# Nanobody mutations at the interface with a 2Fe-2S domain protein

The target was a 2Fe-2S iron-sulfur cluster binding domain-containing protein from Eubacteriales.

Target sequence: MNDYRITDGATGEAFLCHSDENLLAAMRRSGKGPIKTGCFGGGCGVCKVRISDGRYHVFKKMSRAHISPEEEEQSIVLACCVKPLSNITLIKA

Starting nanobody, numbered sequentially: QVQLQESGGGLVQPGGSLRLSCAASGRISRLTAVSWFRQAPGKEREFVAVALWNADDAFYADSVQGRFTVSRDDAKNTVYLQMNSLKPEDTAVYYCAINLKGPDGVVDSYWGQGTQVTVSA

Structure prediction before any mutation:
């Protein structure tokens, strides 16, 4: 199991995400990142982030009610649907 | 296939200004966000700002908020970073980058060569 360093681009704050862990789970476990504790119950619509740098896999289909094709082209994703493949820099969308 | 070229770096005094350009060649969507990063010697590369396809939207790192401004010229396929009130800690190589989705569903980053900005008395 590989650990990747996830950095909040706004603040420079970093936390670890396991390679088989989604980004939202890593934020909740560490208490760090742009998504605050108000995103309970896996409400994916409020977990939007922008990936500014890094390699990632969208492992779960993202609803177009939450992520438009235009947003996805801008690297806006639902943090619960994404796993890292490298160190990541992200910001709140 | 896509190539990014930064320009506009140089030597400037503290408090001065520079405007960086990131020209994209090759096929990219006008919807593609363009990010600026910088790397100082001995430090990790850090996010600076992102220019969205909509010229009214941008996001900035806290360390540059209020001093740096991004803009786009979609006709020229170019993004600008206006840097004002420059400080010695802004000294770095500045890069622009985009993220593109490959056919395997993996999204990856593509980087320019960088342009040096030096802020010193």
């Amino acid at each position: 199991m590989n650990d990747y360093r996830i950095t909040d681009g706004a603040t420079g704050e970093a936390f670890l995400c396991h390679s088989d862990e989604n980004l939202l789970a890593a934020m909740r476990r560490s208490g760090k990142g742009p998504i605050k504790t108000g995103c309970f119950g896996g409400g994916c619509g409020v977990c939007k982030v922008r990936i500014s740098d890094g390699r990632y896999h969208v492992f779960k289909k993202m609803s177009r009610a939450h992520i438009s094709p235009e947003e996805e082209e801008q690297s806006i994703v639902l943090a619960c649907c994404v796993k890292p493949l490298s160190n990541i820099t992200l910001i709140k969308a | 296939q896509v190539q990014l070229q930064e320009s506009g770096g140089g030597l400037v005094q503290p408090g001065g200004s520079l405007r960086l350009s990131c020209a994209a060649s090759g096929r990219i969507s006008r919807l593609t966000a363009v990010s600026w990063f910088r790397q100082a010697p001995g430090k990790e590369r850090e996010f600076v700002a992102v220019a969205l396809w909509n010229a009214d939207d941008a996001f900035y790192a806290d360390s540059v908020q209020g001093r740096f401004t991004v803009s786009r010229d979609d006709a020229k396929n170019t993004v600008y970073l206006q840097m004002n009130s420059l400080k010695p800690e802004d000294t770095a190589v500045y890069y622009c980058a985009i993220n593109l989705k490959g056919p395997d569903g993996v999204v990856d980053s593509y980087w320019g060569q960088g342009t040096q900005v030096t802020v010193s008395a």

All structures, and every rise or fall in binding, came from computation and were not checked by experiment.

## CDR3 and the target's central strand

The first mutant, p.Phe59Asp/p.Asn99Leu, was predicted to boost binding and became the incumbent, the design to beat. In CDR3, Asn99 had hydrogen-bonded to target Ser75 and the Ile51 backbone; leucine instead packed against target Ile51 and Ser52. In CDR2, Asp59 traded contact with target Ala10 for a salt bridge to Arg50. Either mutation could have helped, as could new CDR3 backbone bonds to target His57 and Val58.

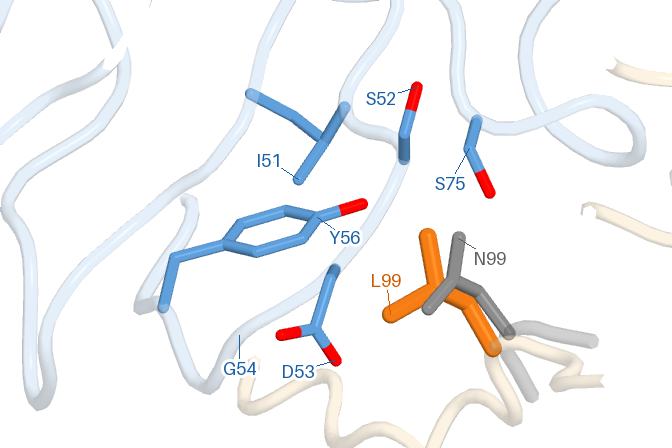
The p.Asn99Leu mutation, with the old side chain gray, the new one orange, and target residues including Ile51, Ser52 and Ser75 blue. In every panel, a dashed line is a polar contact in that particular model; the description keeps to bonds found in a majority of the models.

## CDR1 and CDR2

Predicted affinity decreased sharply with p.Leu31Gly/p.Ser35Phe. Binder Leu31 had rested on target Glu70 and Glu73, while Ser35 grazed target Ser52. The mutant could not be placed reliably, so lost packing and crowding by the ring remained guesses.

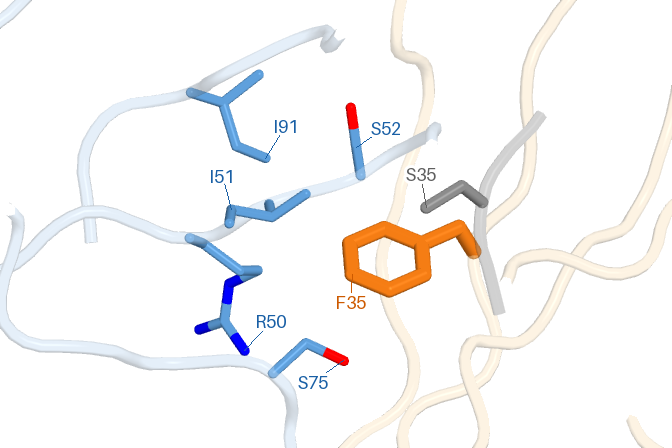
The p.Ser35Phe mutation beside target Arg50, Ile51 and Ser52.

With p.Leu52Ser/p.Asp57Asn, the modelled interaction got stronger, and both mutations were carried forward. Binder residue 52 left target Arg50 but stayed against Gln74. Binder residue 57, previously without a stable partner, now hydrogen-bonded to Gln74 and, through its backbone, to Arg50. Neutral polar groups may suit this polar patch. Binder Ser35 also gained a bond to the backbone of target Ser52.

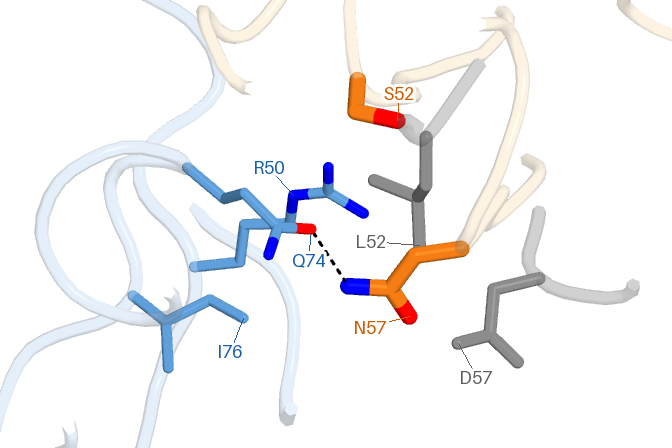
The p.Leu52Ser/p.Asp57Asn pair with target Arg50, Gln74 and Ile76.

## Around binder position 99

The p.Leu99Met/p.Ser109Arg mutant was computed to be strongly unfavorable. Met99 kept leucine's contacts and reached target Asp53. Arg109 formed a salt bridge with that aspartate but gave up serine's hydrogen bonds to it and to the target's Gly54 backbone. Binder Trp111 lost its bond to Asp53 too, suggesting that a charge pair could not make up for a disturbed network.

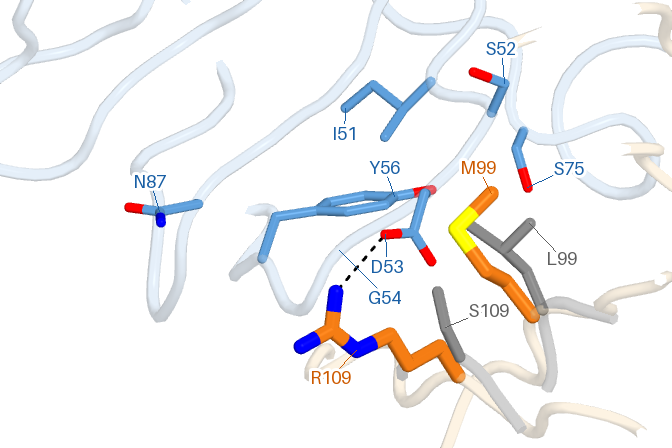
The p.Leu99Met/p.Ser109Arg pair along target Ile51 to Gly54.

Next, p.Val50Phe/p.Leu99Val was predicted to diminish binding greatly. Binder Val50 had lain against target Arg50 and Ser52, and Leu99 against the same strand. No dependable model of the complex emerged to show whether the larger residue or the smaller one was responsible.

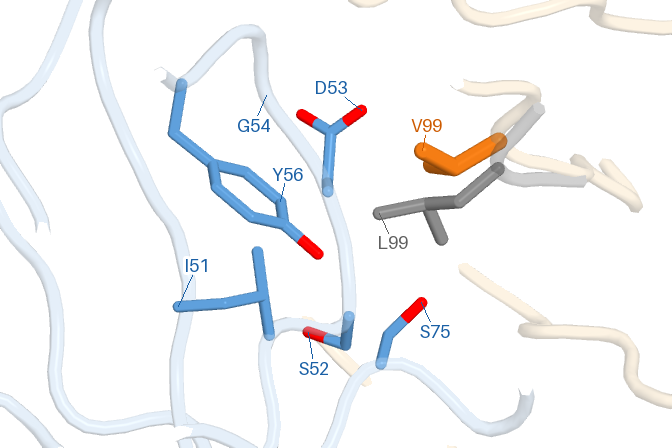
The p.Leu99Val mutation overlaid on the incumbent's pose, near target Ile51 and Ser52.

For p.Leu31Phe/p.Leu99Ile, the modelled interaction got much weaker. The nanobody shifted: Phe31 lost hold of the target helix carrying Glu70, Glu73 and Gln74, and Ile99 met Gln74 instead of the strand. Both replacements were hydrophobic, so shape probably mattered.

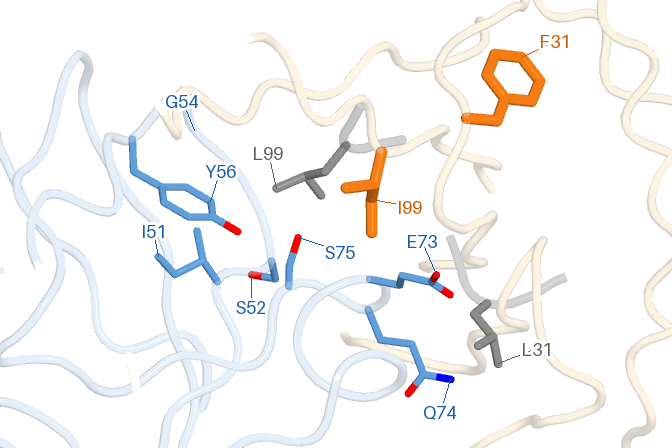
The p.Leu31Phe/p.Leu99Ile pair with target Ile51, Ser52, Glu73 and Gln74.

A large decrease in predicted affinity followed p.Ala58Leu/p.Leu99Phe. Binder residue 58 lost its faint contact with target Arg50, and Phe99 settled on target Ser75 as the nanobody moved. Binder Ser35 and Phe37 lost contacts along the strand, and Lys101 approached the like-charged target Arg64. The ring may have been too bulky for leucine's place.

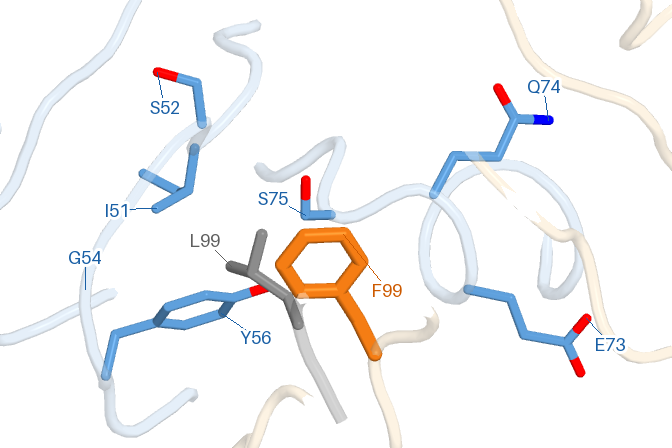
The p.Leu99Phe mutation among target Ile51, Ser52 and Ser75.

## The target helix and the Asp53 to His57 stretch

The p.Ser29Glu/p.Val106Asp mutant was computed to be highly unfavorable. Binder residue 29 lost its hydrogen bond to target Glu73, plausibly through repulsion between carboxylates. Asp106 bonded to target His57 and stayed on Leu85, but lacked valine's packing against Arg55.

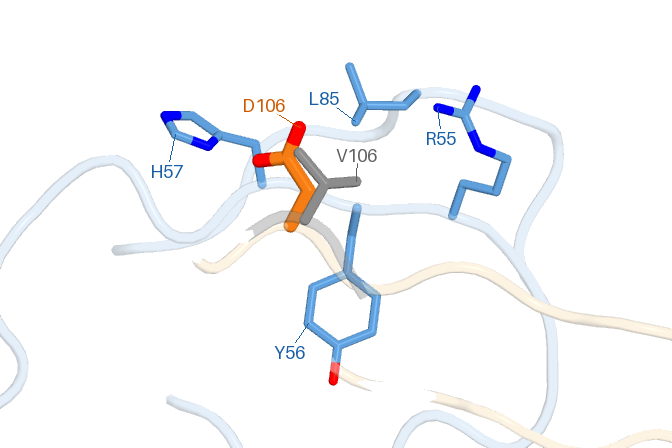
The p.Val106Asp mutation with target Arg55, His57 and Leu85.

Predicted affinity was essentially unchanged by p.Leu31Gly/p.Asp59Gly, and the incumbent stayed. The glycines surrendered most packing on the target's helix and Ile91, plus the Arg50 salt bridge, while binder Val50 picked up Ile91. Those side chains thus seemed dispensable, casting suspicion on Phe35 in the earlier Gly31 mutant.

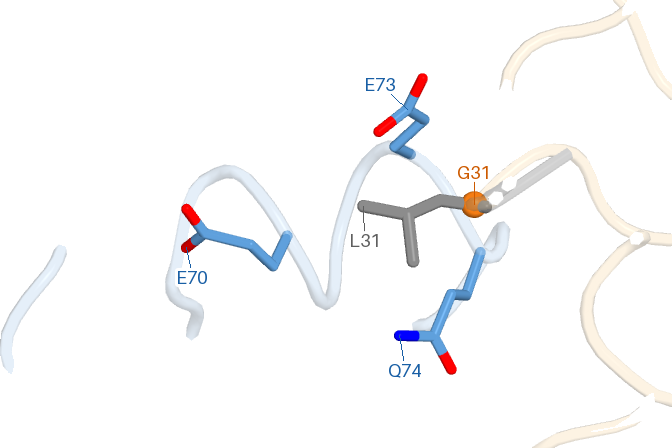
The p.Leu31Gly mutation facing target Glu70, Glu73 and Gln74.

With p.Leu31Val/p.Ser109Tyr, the modelled interaction weakened severely. No trustworthy pose was found. Since binder position 31 had tolerated glycine, the likelier cause was a large ring replacing the serine that bonded to target Asp53 and Gly54.

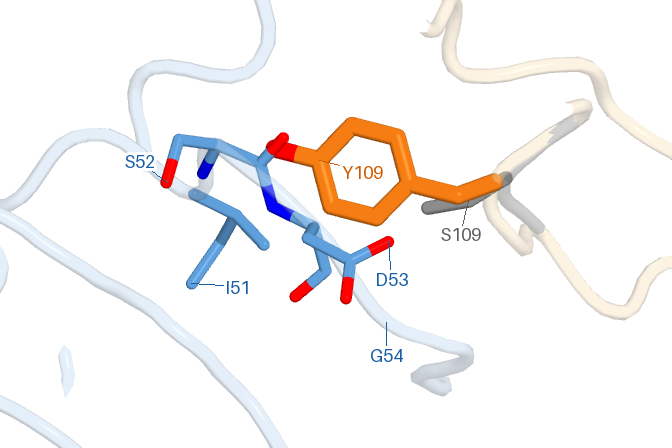
The p.Ser109Tyr mutation overlaid on the incumbent's pose, near target Asp53 and Gly54.

The p.Val106Ile/p.Ser109Val mutant was predicted to diminish binding markedly. Its placement was also uncertain. Valine lacks the hydroxyl that binder Ser109 had offered, though isoleucine's extra bulk near target Arg55 and Leu85 might have contributed.

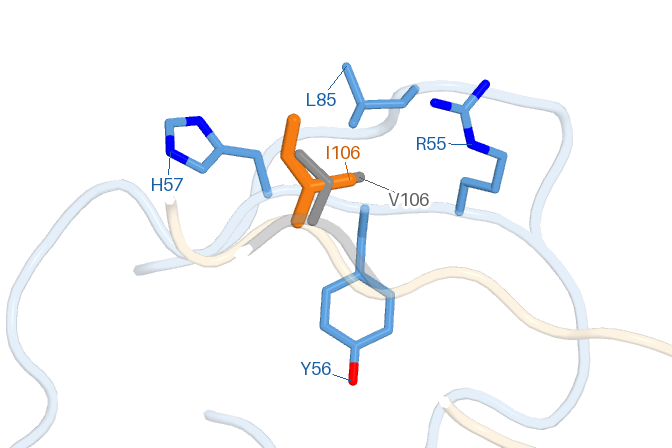
The p.Val106Ile mutation beside target Arg55, His57 and Leu85.

The p.Asp59Phe/p.Ser109Thr mutant was computed to be favorable and became the incumbent. Restored Phe59 exchanged the salt bridge for packing on target Ala10, keeping Ile91. Thr109 packed on target Asp53 rather than bonding to it, retained the bond to the Gly54 backbone and added a backbone-to-backbone one there. Threonine may fit because it adds a methyl while keeping a hydroxyl, although the two mutations were not separated.

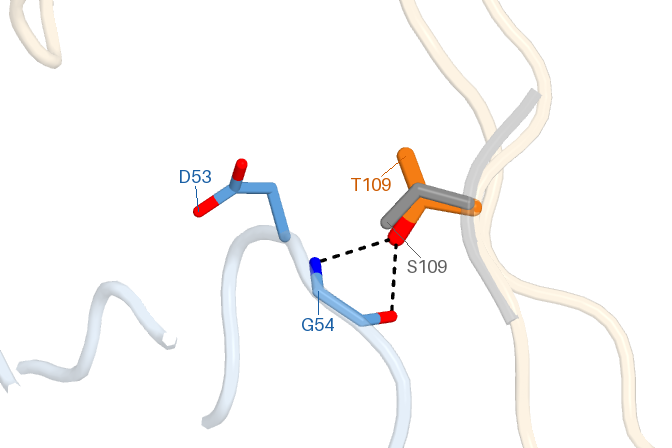
The p.Ser109Thr mutation with target Asp53 and Gly54.

Predicted affinity decreased steeply for p.Thr32Val/p.Phe59Trp. Val32 gained packing on target Glu73 and Ser75, but binder Ser29 and Leu31 lost helix contacts. Trp59 kept target Ile91 and swapped Ala10 for Arg50. The new contacts apparently came at the expense of established ones.

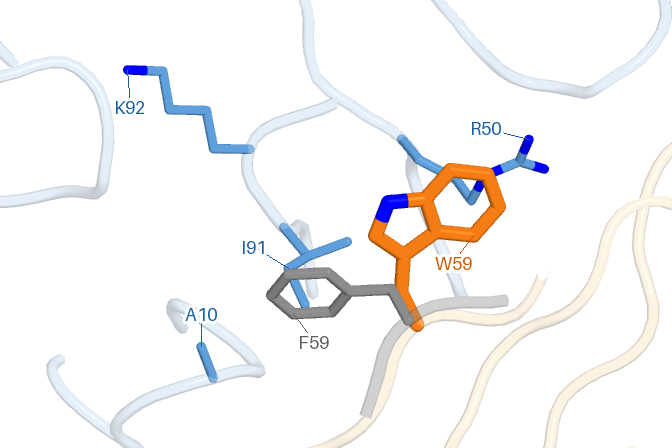
The p.Phe59Trp mutation among target Ala10, Arg50 and Ile91.

The modelled interaction got far weaker with p.Ser29Thr/p.Thr32Asn. Both positions met target Glu73 much as before, so their own contacts did not explain the result. Elsewhere, binder Leu31 left target Gln74, and Ser35 lost its bond to target Ser52.

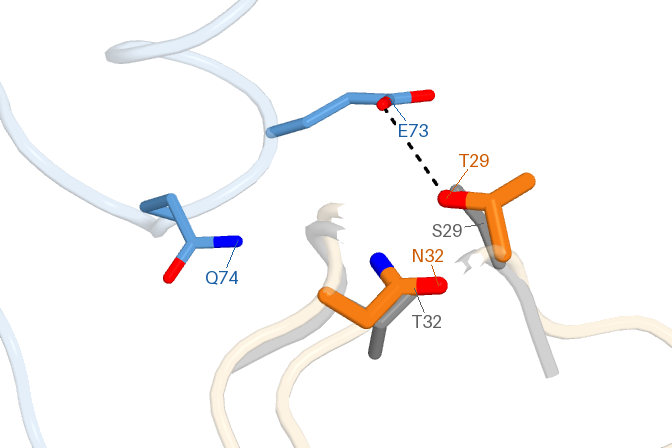
The p.Ser29Thr/p.Thr32Asn pair near target Glu73 and Gln74.

## CDR3 alongside target Tyr56

The p.Ser35Thr/p.Val107Ile mutant was computed to be very unfavorable. Ile107 preserved valine's backbone bond and packing with target Tyr56, whereas Thr35 lost serine's hydrogen bond and only brushed target Ser52. This suggested little spare room at binder position 35.

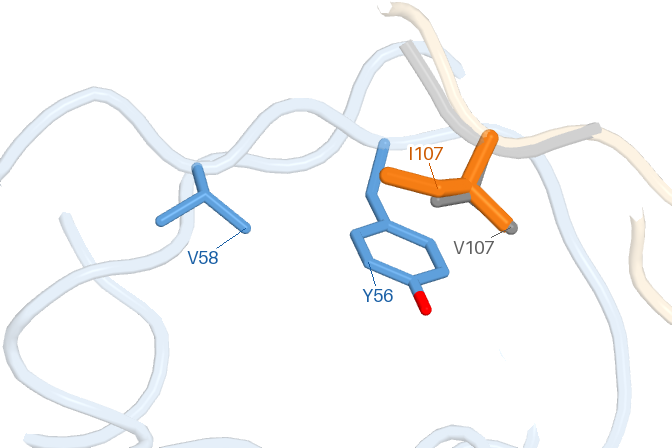
The p.Val107Ile mutation with target Tyr56 and Val58.

The p.Ser52Gln/p.Val107Tyr mutant was predicted to diminish binding. Tyr107 held on to target Tyr56, reached Val58 and hydrogen-bonded to Glu72. However, binder residue 52 moved from target Gln74 to Arg50, and binder Ser35 lost its bond to the strand. Such losses may have outweighed the gains.

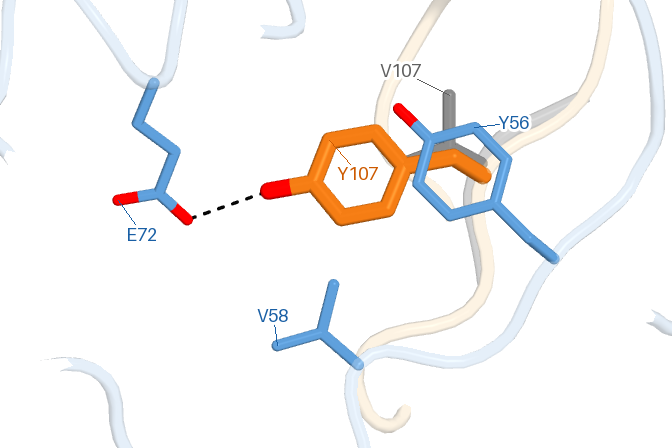
The p.Val107Tyr mutation with target Tyr56, Val58 and Glu72.

## The interface as a whole

The best design carried p.Leu52Ser/p.Asp57Asn/p.Asn99Leu/p.Ser109Thr, with position 59 back at phenylalanine. Its predicted affinity was far above that of the starting nanobody, and its interface was modelled with confidence.

Final sequence: QVQLQESGGGLVQPGGSLRLSCAASGRISRLTAVSWFRQAPGKEREFVAVASWNADNAFYADSVQGRFTVSRDDAKNTVYLQMNSLKPEDTAVYYCAILLKGPDGVVDTYWGQGTQVTVSA

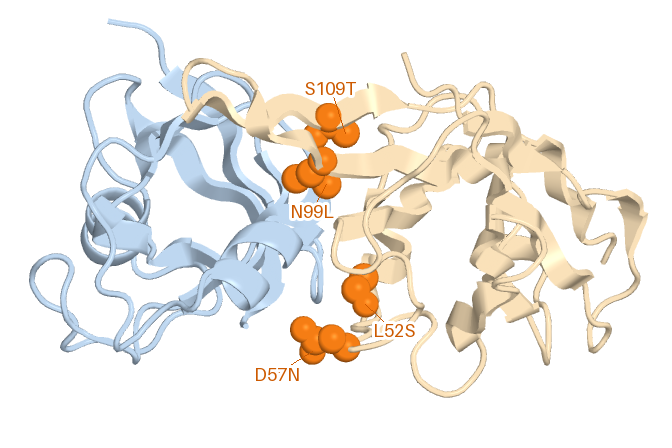
The final complex, with the target pale blue, the binder pale orange and side chains that differ from the start as orange spheres.

The predictions favored a binder that covered the target from Arg50 to Tyr56 with closely fitting side chains. On the binder, that meant leucine at 99, serine at 35 and a small hydroxyl-bearing residue at 109, supported by hydrophobic Phe37, Phe47 and Val50, the Val107 backbone bond and the Asp108 salt bridge to target Arg55. Near the target helix, they favored neutral polar binder residues: Ser29, Ser52 and Asn57. Binder positions 31 and 59 appeared more tolerant of trimming than of enlargement.

The predictions argued against other hydrophobic shapes at binder position 99, extra bulk at 35, large or hydroxyl-free residues at 109, and an acid facing target Glu73. Because mutations came in pairs, each preference remained an inference, but new contacts seldom improved predicted binding when they cost the hydrogen bonds to the target's Ser52 or Gly54 backbone.